# Side-chain preferences of a minibinder against osmotically inducible protein C

The target was osmotically inducible protein C from Bacillales, represented by this sequence: MSQLIQFKVEGKGNGMRTDAMAGKHQIAIDEPESFGGKDSAIDPLSAFLSSLMACENVMAQIIAQEMKFDLKGISFEVEGNLDIRGLMGDLEVKPYFKNVRVLAYVETSESQERIDELQKNVDIRCPIFRTLKDAGIPIENCWVKATVTV

The starting design was a helical minibinder of 90 residues: SPAKDLKKFIDSAKEIRKDKNPSDIKFKLAVLGQKVNRTIDKREREKDSGDFNEEFDKLLKRIQKALQELIKNFTPELVEEFFDFMLSLQ

The predicted pose of the binder on its target:
């Protein structure tokens, strides 16, 4: 039985800047001046990667509780590479990310093997990760044990 | 085996050192860190099986610590120190 939940975001453009609302929450997205924006907020591609980072974090918090995994902290570096010619109008060049890379630093008393289990479960259930993976975007994902910070 | 595992880590470090892109180096060192961590986990799990090698286990912890510090404070100086350390283990 389907349990669809709608997510709705409404917004307005002013030049290259977009101000968007999801319920009572707001996000601003712009472009650097070199691309014709005003450099007033994060660019759309970086915002997209940030949403992947945030979704991985939210799923990590949920699944760590399910696993009774000692998640003391987690931080991320997320990169994506694309060929700019596609979005600039070369129709023979695909405009989407050629690859995405996730590096997570997991602060925990748990073993790396338990981190591997956490990551596997997170990546299977994370909607944004699965959207990229099931679309065929190469994703490199590395969750490594970090020094515990008290 | 300890010698086989150590050789794999050294060979991985040699291959990573050939990269020109600092971001690629950092990511691959993190992957090497995962491999070192998994070996430590396995050896701790199997301690009671009689495969003791205290010197190798100490060395693994040194490699692990060096990787954690390097990834946390990623500088050209620490990268070269790490590679020099790994090559000295040959």
């Amino acid at each position: 039985m389907s349990q669809l939940i709608q997510f709705k975001v409404e917004g307005k453009g002013n030049g290259m800047r977009t101000d968007a609302m999801a319920g009572k929450h707001q996000i601003a997205i712009d472009e650097p001046e070199s691309f014709g924006g005003k450099d007033s907020a994060i660019d759309p591609l970086s915002a997209f990667l940030s949403s992947l980072m945030a979704c991985e974090n939210v799923m990590a918090q949920i699944i760590a509780q399910e696993m009774k995994f000692d998640l003391k902290g987690i931080s991320f570096e997320v990169e994506g590479n694309l060929d700019i010619r596609g979005l600039m109008g070369d129709l023979e060049v695909k405009p989407y990310f050629k690859n995405v890379r996730v590096l997570a630093y997991v602060e925990t008393s748990e073993s790396q093997e338990r981190i591997d289990e956490l990551q596997k479960n997170v990546d299977i259930r994370c909607p944004i990760f699965r959207t990229l993976k099931d679309a065929g975007i190469p994703i490199e994902n590395c969750w490594v044990k970090a020094t515990v910070t008290v | 085996s300890p010698a086989k595992d150590l050789k794999k880590f050294i060979d991985s470090a040699k291959e990573i050192r050939k990269d020109k892109n600092p971001s690629d180096i950092k990511f691959k060192l993190a992957v090497l860190g995962q491999k070192v961590n998994r070996t430590i986990d396995k050896r701790e799990r199997e301690k009671d099986s009689g495969d003791f090698n205290e010197e190798f286990d100490k060395l693994l912890k040194r490699i692990q610590k060096a990787l954690q510090e390097l990834i946390k404070n990623f500088t050209p100086e620490l990268v070269e120190e790490f590679f020099d350390f790994m090559l000295s283990l040959q």

The site consisted of a β-sheet surface on the target and the beginning of an adjacent helix, and binder helix 2 ran across both. At one end, binder Ser23, Asp24 and Lys26 paired with target Glu79, Arg101 and Glu77, respectively. In the middle, binder Phe27, Ala30 and Val31 covered the sheet around target Leu103 and Cys142. Further along, binder Gln34, Asn37, Arg38, Asp41 and Arg45 met the target helix bearing Gln112, Glu113 and Asp116. Binder helix 3 flanked this strip, with Ile71 against target Tyr105.

All structures and binding outcomes described here were computed predictions, with no experimental support. Each variant was made from, and compared with, the best design at that point, termed the parent sequence.

## The sheet and its flank

The complex between the target and the Gln68Asn variant was predicted to be about as tight as that of the parent sequence. On binder helix 3, Gln68 had only grazed target Lys145, Ala146 and Thr147, whereas the shorter asparagine rested against Thr147 and hydrogen-bonded to it. The added bond brought no evident advantage, and the swap was not kept.

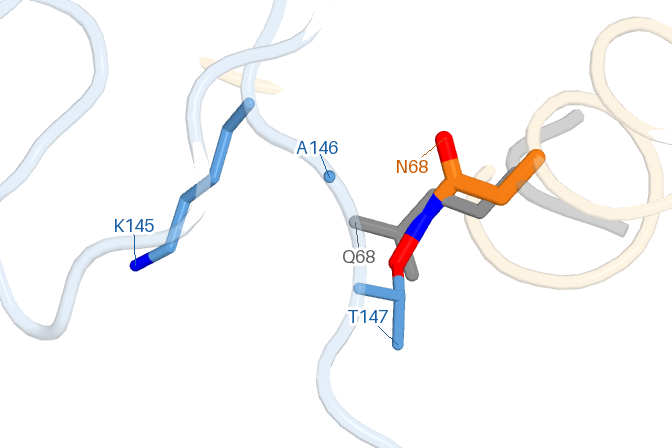
Gln68Asn beside target Lys145, Ala146 and Thr147, with the old side chain in gray, the new one in orange and target residues in blue. Throughout, dashed lines are the polar contacts of just the one model drawn; only those that persist from model to model count as bonds in the text.

The computed verdict on Phe27Met/Ala30Leu/Asp41Glu was greatly reduced binding. Binder Met27 reached target Leu103 but lacked the ring's contact with Arg101. Binder Leu30 spread onto target Tyr105, Cys142 and Val144, while its neighbour Val31 came away from Cys142. Binder Glu41 preserved the aspartate's hydrogen bonds to the target backbone. Loss of the flat ring or crowding at position 30 may have disturbed the fit on the sheet, although neither was isolated.

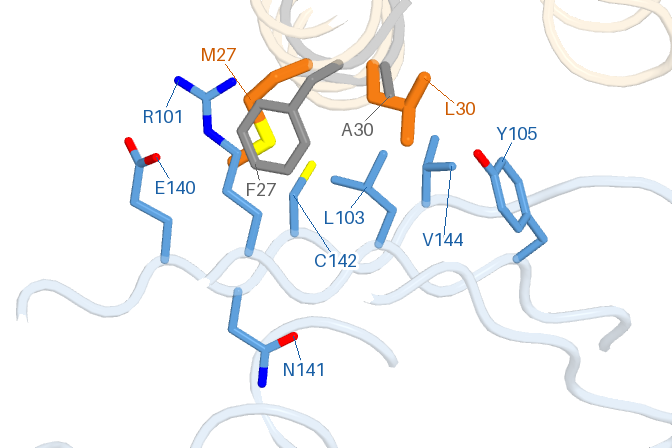
Phe27Met and Ala30Leu with target residues including Arg101, Leu103, Tyr105 and Cys142.

Ile71Phe was evaluated next, and this binder was predicted to bind more strongly than the parent sequence. Both side chains lay against target Tyr105, and binder Lys72 gained a contact with target Thr147. An aromatic ring plausibly complemented the tyrosine better than a branched aliphatic group had. Phe71 was carried forward.

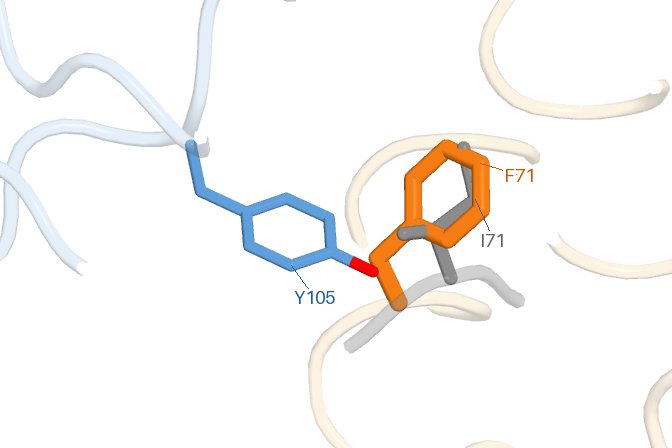
Ile71Phe beside target Tyr105.

## The middle of helix 2 and the binder's outer surface

The Gly33Phe/Gln34Arg/Gln64Ala/Glu81Lys variant was expected to gain affinity for the target. Binder Phe33 covered target Val144, which glycine had hardly reached. Binder Arg34 stayed against target Gln112 and Cys142, but gave up the glutamine's contact with Val144 and its hydrogen bond to the Trp143 backbone. Binder positions 64 and 81 made no lasting target contact. The added hydrophobic cover or the positive charge near an acidic target helix could have been responsible, and all four swaps entered the parent sequence.

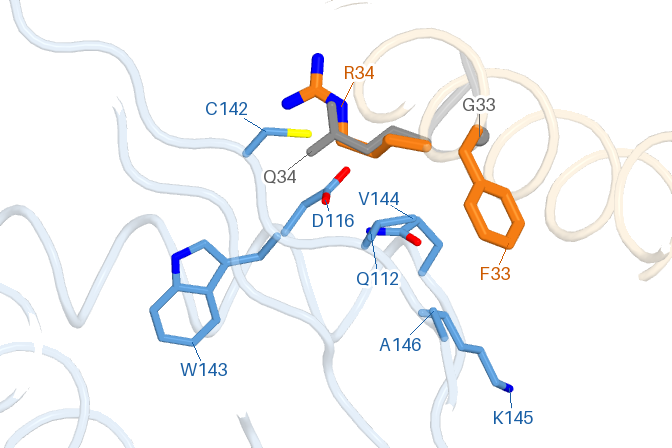
Gln34Arg and Gly33Phe with target residues including Gln112, Asp116, Cys142 and Val144.

With Pro2Lys/Asp19Glu/Lys58Arg, the binder ranked alongside the parent sequence in predicted binding. None of these binder positions engaged the target before or after the swaps, which probably explained their lack of effect. The parent sequence was retained.

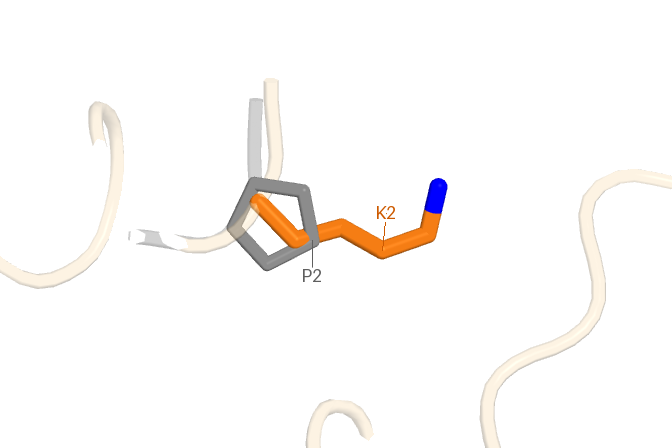
Pro2Lys, with no target residue near enough to be drawn.

The modelled complex of the Ser23Lys/Asp24Tyr/Phe33Ile/Arg34Ala variant was far less tight than that of the parent sequence. Binder Lys23 lost the serine's hydrogen bond to target Glu79, and binder Tyr24 merely leaned on target Arg101 where aspartate had formed a salt bridge. Binder Ile33 still covered target Val144, but Ala34 was too short to replace the arginine against target Gln112 and Cys142. Any of these losses could have contributed.

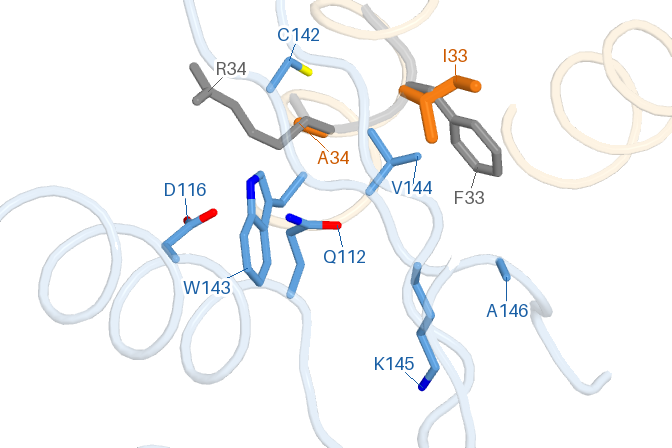
Arg34Ala and Phe33Ile with target residues including Gln112, Cys142 and Val144.

For Ser49Thr, the computed verdict was essentially unchanged binding. Binder residue 49 lay on helix 2 beyond the stretch that met the target, and neither hydroxyl side chain found a steady partner there. Binder Asp41 picked up a contact with target Glu113 without apparent benefit, and the swap was set aside.

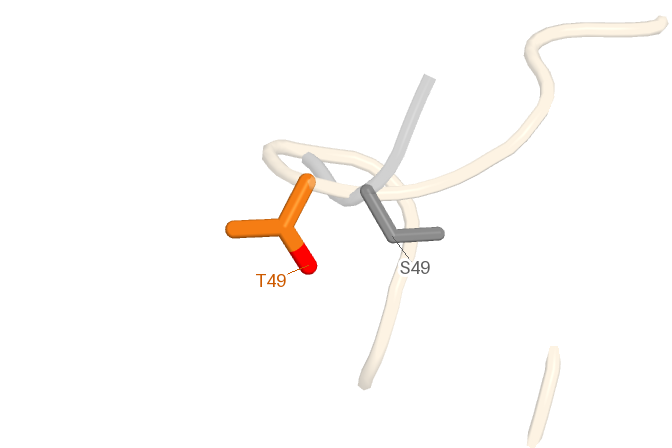
Ser49Thr, with no target residue close enough to appear.

On evaluation, Asp24Ser/Phe27Tyr/Ala30Phe/Arg34Lys was predicted to bind more weakly than the parent sequence. Binder Phe30 extended over target Leu103, Ala104, Tyr105, Cys142 and Val144, while binder Tyr27 and Lys34 added contacts with target Leu103 and Asp116, respectively. However, binder Ser24 could not maintain the salt bridge to target Arg101, and binder Val31 left target Cys142, as it had alongside Leu30. Broader coverage of the sheet apparently did not make up for these losses.

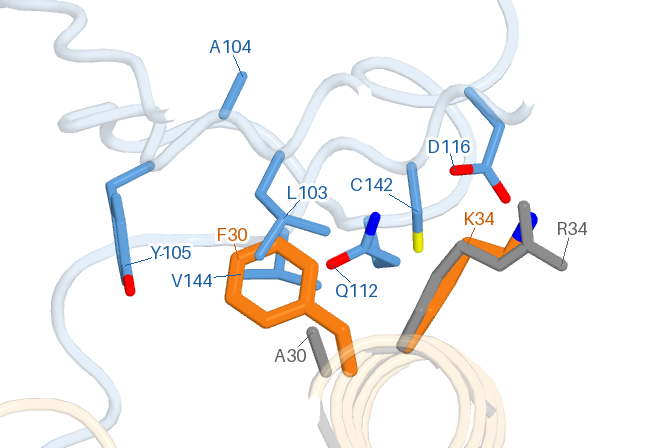
Arg34Lys and Ala30Phe with target residues including Leu103, Tyr105, Gln112 and Asp116.

The Ile10Val/Phe33Gly/Lys81Glu variant was expected to keep roughly the affinity of the parent sequence, and did not replace it. Restoring binder Gly33 removed most of the contact with target Val144, while binder positions 10 and 81 remained outside the interface. Since two of the four swaps adopted together were undone without evident cost, Gln34Arg became the likeliest source of that earlier gain. The inference was tentative, because binder Ala64 remained and Arg34 here formed a salt bridge with target Asp116 that might have offset the missing ring.

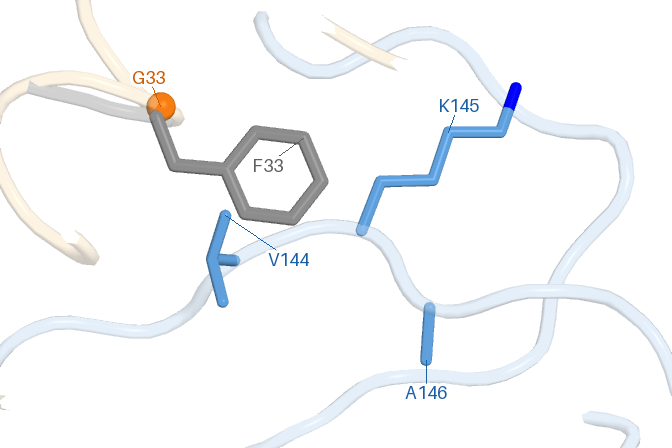
Phe33Gly beside target Val144, Lys145 and Ala146.

## The target helix and the periphery

With Phe27His/Arg34Asn/Asn37Gln, the binder fell below the parent sequence in predicted binding. Binder His27 touched target Arg101 but no longer Glu140 or Cys142, and binder Ala30 and Val31 also lost their hold on the sheet. Binder Asn34 hydrogen-bonded to target Gln112 and the Trp143 backbone, whereas binder Gln37 lost the bond that asparagine had made to Gln112. The new polar contacts seemed a poor exchange for the hydrophobic ones in the centre.

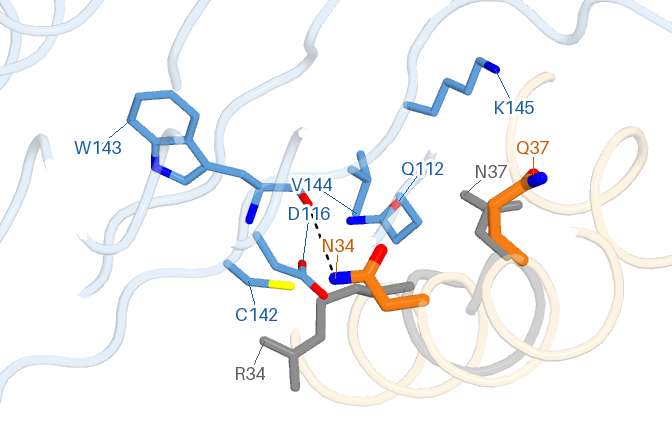
Arg34Asn and Asn37Gln with target residues including Gln112, Trp143 and Val144.

The complex with the Ser1Gly variant was modelled as about equal in tightness to that of the parent sequence. The binder's first residue had no stable contact with the target in either form, so removing its side chain presumably mattered little. Serine was retained.

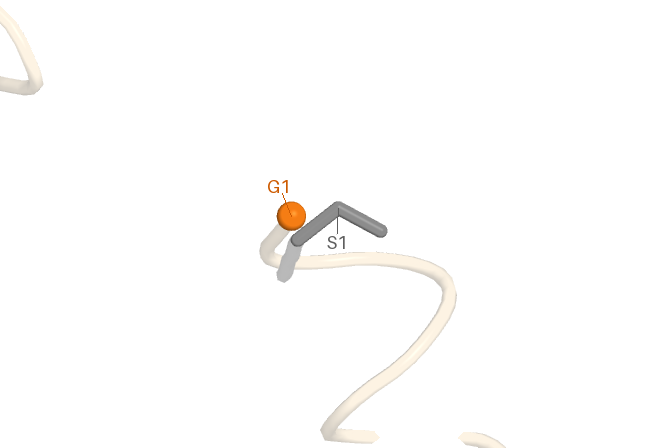
Ser1Gly, with no target residue within drawing range.

The predicted verdict on Phe27Met/Phe33Leu/Arg34Tyr/Arg38Glu was sharply reduced binding. Binder Arg38 had lain against target Gln112 and Glu113 and formed a salt bridge with Asp116. Glutamate abolished these contacts and placed a negative charge beside that aspartate. Binder Met27 only skimmed the sheet, although Leu33 still covered target Val144 and binder Tyr34 hydrogen-bonded to target Asp116. Charge repulsion and a looser centre were both plausible causes.

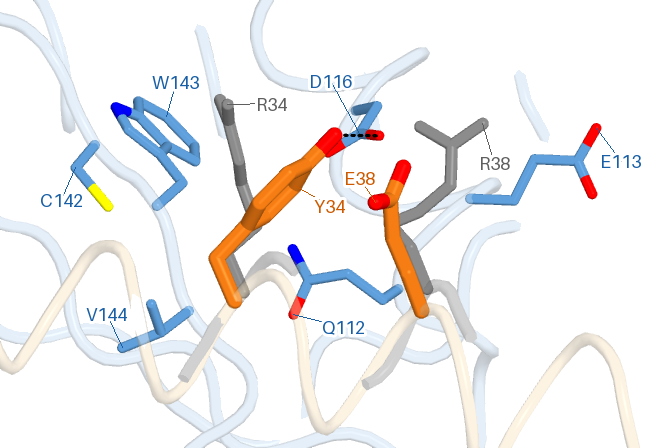
Arg34Tyr and Arg38Glu with target residues including Gln112, Glu113 and Asp116.

Evaluated alone, Asn37Asp gave a binder predicted to bind far more weakly than the parent sequence. Binder Asp37 still touched target Gln112, but the hydrogen bond between them was gone. Aspartate has nearly the shape of asparagine, yet lacks the amide's donor group and carries a negative charge. The penalty therefore probably arose from the lost bond, from bringing a carboxylate toward an acidic helix, or from both.

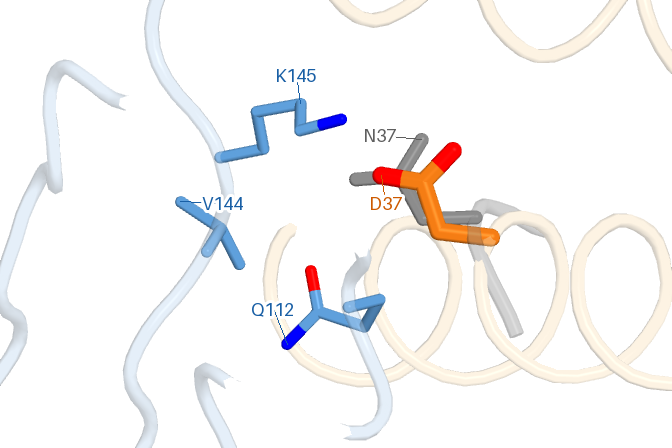
Asn37Asp beside target Gln112, Val144 and Lys145.

The Lys26Asn/Asn37Gln/Arg38Asn variant was expected to lose much of its affinity for the target. Binder Asn26 gave up the salt bridge to target Glu77, and binder Gln37 again failed to hydrogen-bond to target Gln112, suggesting that the amide's reach mattered. Binder Asn38 bonded to target Asp116 and the Glu113 backbone but could not supply a charge pair, and binder Asp41 lost its own bond to that backbone. Neutral amides appeared to be inadequate substitutes for the basic residues, though their effect could not be separated from that of Gln37.

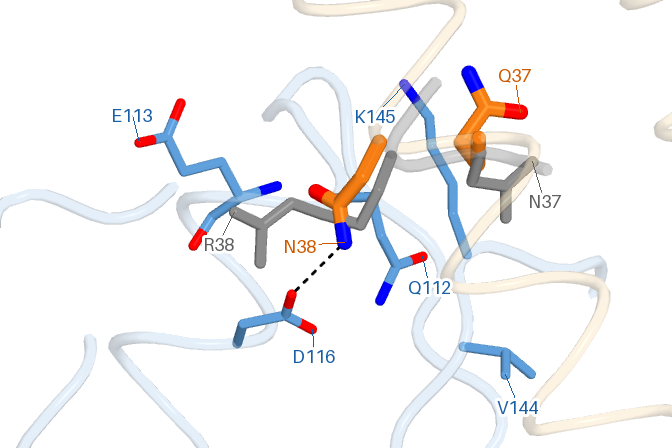
Arg38Asn and Asn37Gln with target residues including Gln112, Glu113 and Asp116.

## Helices 2 and 3 across the site

With Ser23Ile/Phe33Val/Arg45Lys/Phe71Tyr, the binder ranked far below the parent sequence in predicted binding. Binder Val33 kept the contact with target Val144, binder Lys45 kept the salt bridge to target Glu113, and binder Tyr71 touched target Val144 as well as Tyr105. The only clear loss was the hydrogen bond from binder Ser23 to target Glu79, which isoleucine could not make. That bond had also vanished in the Lys23 variant, but the contacts did not fully explain so large a decline.

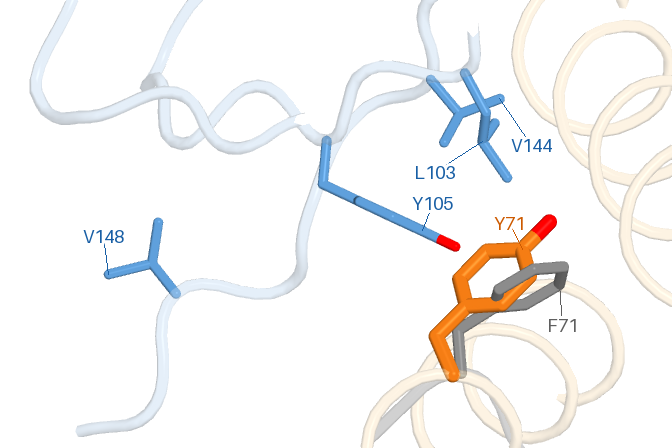
Phe71Tyr beside target Leu103, Tyr105, Val144 and Val148.

The complex of the Phe27Met/Arg34Glu/Arg38His/Gln68Arg variant was predicted to be far less tight than that of the parent sequence. The binder could not be placed reliably on the target, so its new contacts were unknown. The swaps removed the ring that had covered the sheet, both arginines at binder positions 34 and 38, and the glutamine beside target Thr147. A less positive face opposite target Glu113 and Asp116 may have contributed.

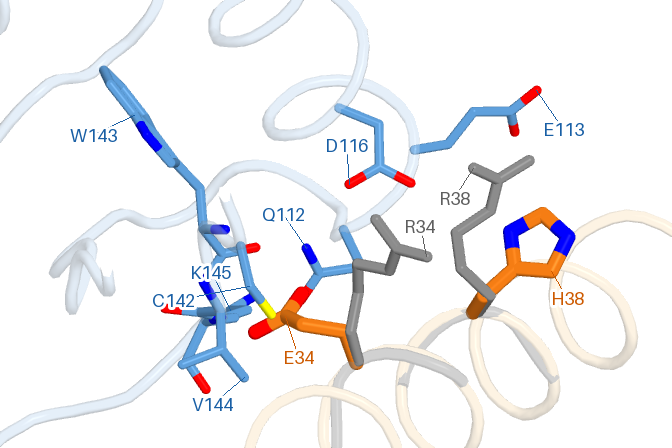
Arg34Glu and Arg38His, laid onto the pose of the parent sequence, with target residues including Gln112, Glu113 and Asp116.

The computed verdict on Lys4Ala/Asp19Glu/Gln68Asn was improved binding, and all three swaps were kept. In this parent sequence, binder Gln68 rested against target Ala146 and Thr147 and hydrogen-bonded to the Thr147 backbone. Asparagine retained only the bond, and binder positions 4 and 19 stayed clear of the target. The contacts did not account for the gain. Gln68Asn and Asp19Glu had each appeared in a neutral variant, and Lys4Ala was never tested alone, so no single swap could be credited.

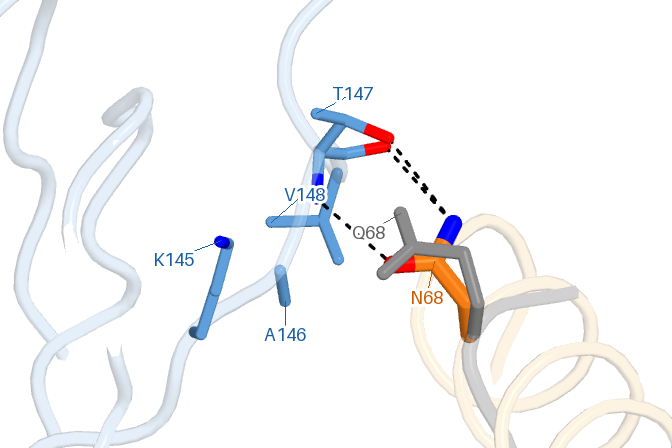
Gln68Asn beside target Lys145, Ala146, Thr147 and Val148.

## The interface as a whole

This last variant was the best overall, with far better predicted binding than the starting design. It carried Lys4Ala/Asp19Glu/Gly33Phe/Gln34Arg/Gln64Ala/Gln68Asn/Ile71Phe/Glu81Lys, and its interface was modelled with confidence.

Its sequence was: SPAADLKKFIDSAKEIRKEKNPSDIKFKLAVLFRKVNRTIDKREREKDSGDFNEEFDKLLKRIAKALNELFKNFTPELVEKFFDFMLSLQ

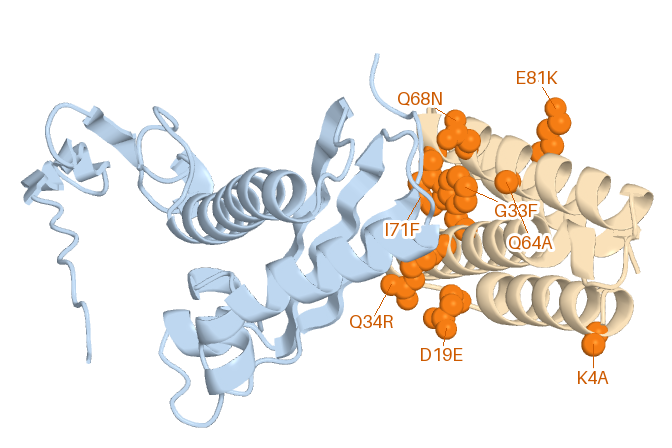
The whole final complex, with the target in pale blue, the binder in pale orange and side chains that differ from the starting design as orange spheres.

On the target sheet, the predictions favored binder Phe27 with a small Ala30 and with Val31, together covering target Arg101, Leu103 and Cys142. Beside them, they favored binder Ser23, Asp24 and Lys26 as polar partners for target Glu79, Arg101 and Glu77. At the target helix, the preferred binder offered Asn37 to target Gln112, arginines at 34, 38 and 45 toward the acidic surface, and Asp41 to the backbone. On the flank, it set Phe71 against target Tyr105 and Asn68 against target Thr147, while binder Phe33 appeared dispensable. Of these preferences, only those for Asn37 and Phe71 were supported by single swaps.

The predictions disfavored aspartate at binder position 37. With less certainty about individual causes, they also argued against acidic residues at binder positions 34 and 38, replacement of Phe27, bulk at position 30, and loss of the polar pairings at 23, 24 and 26.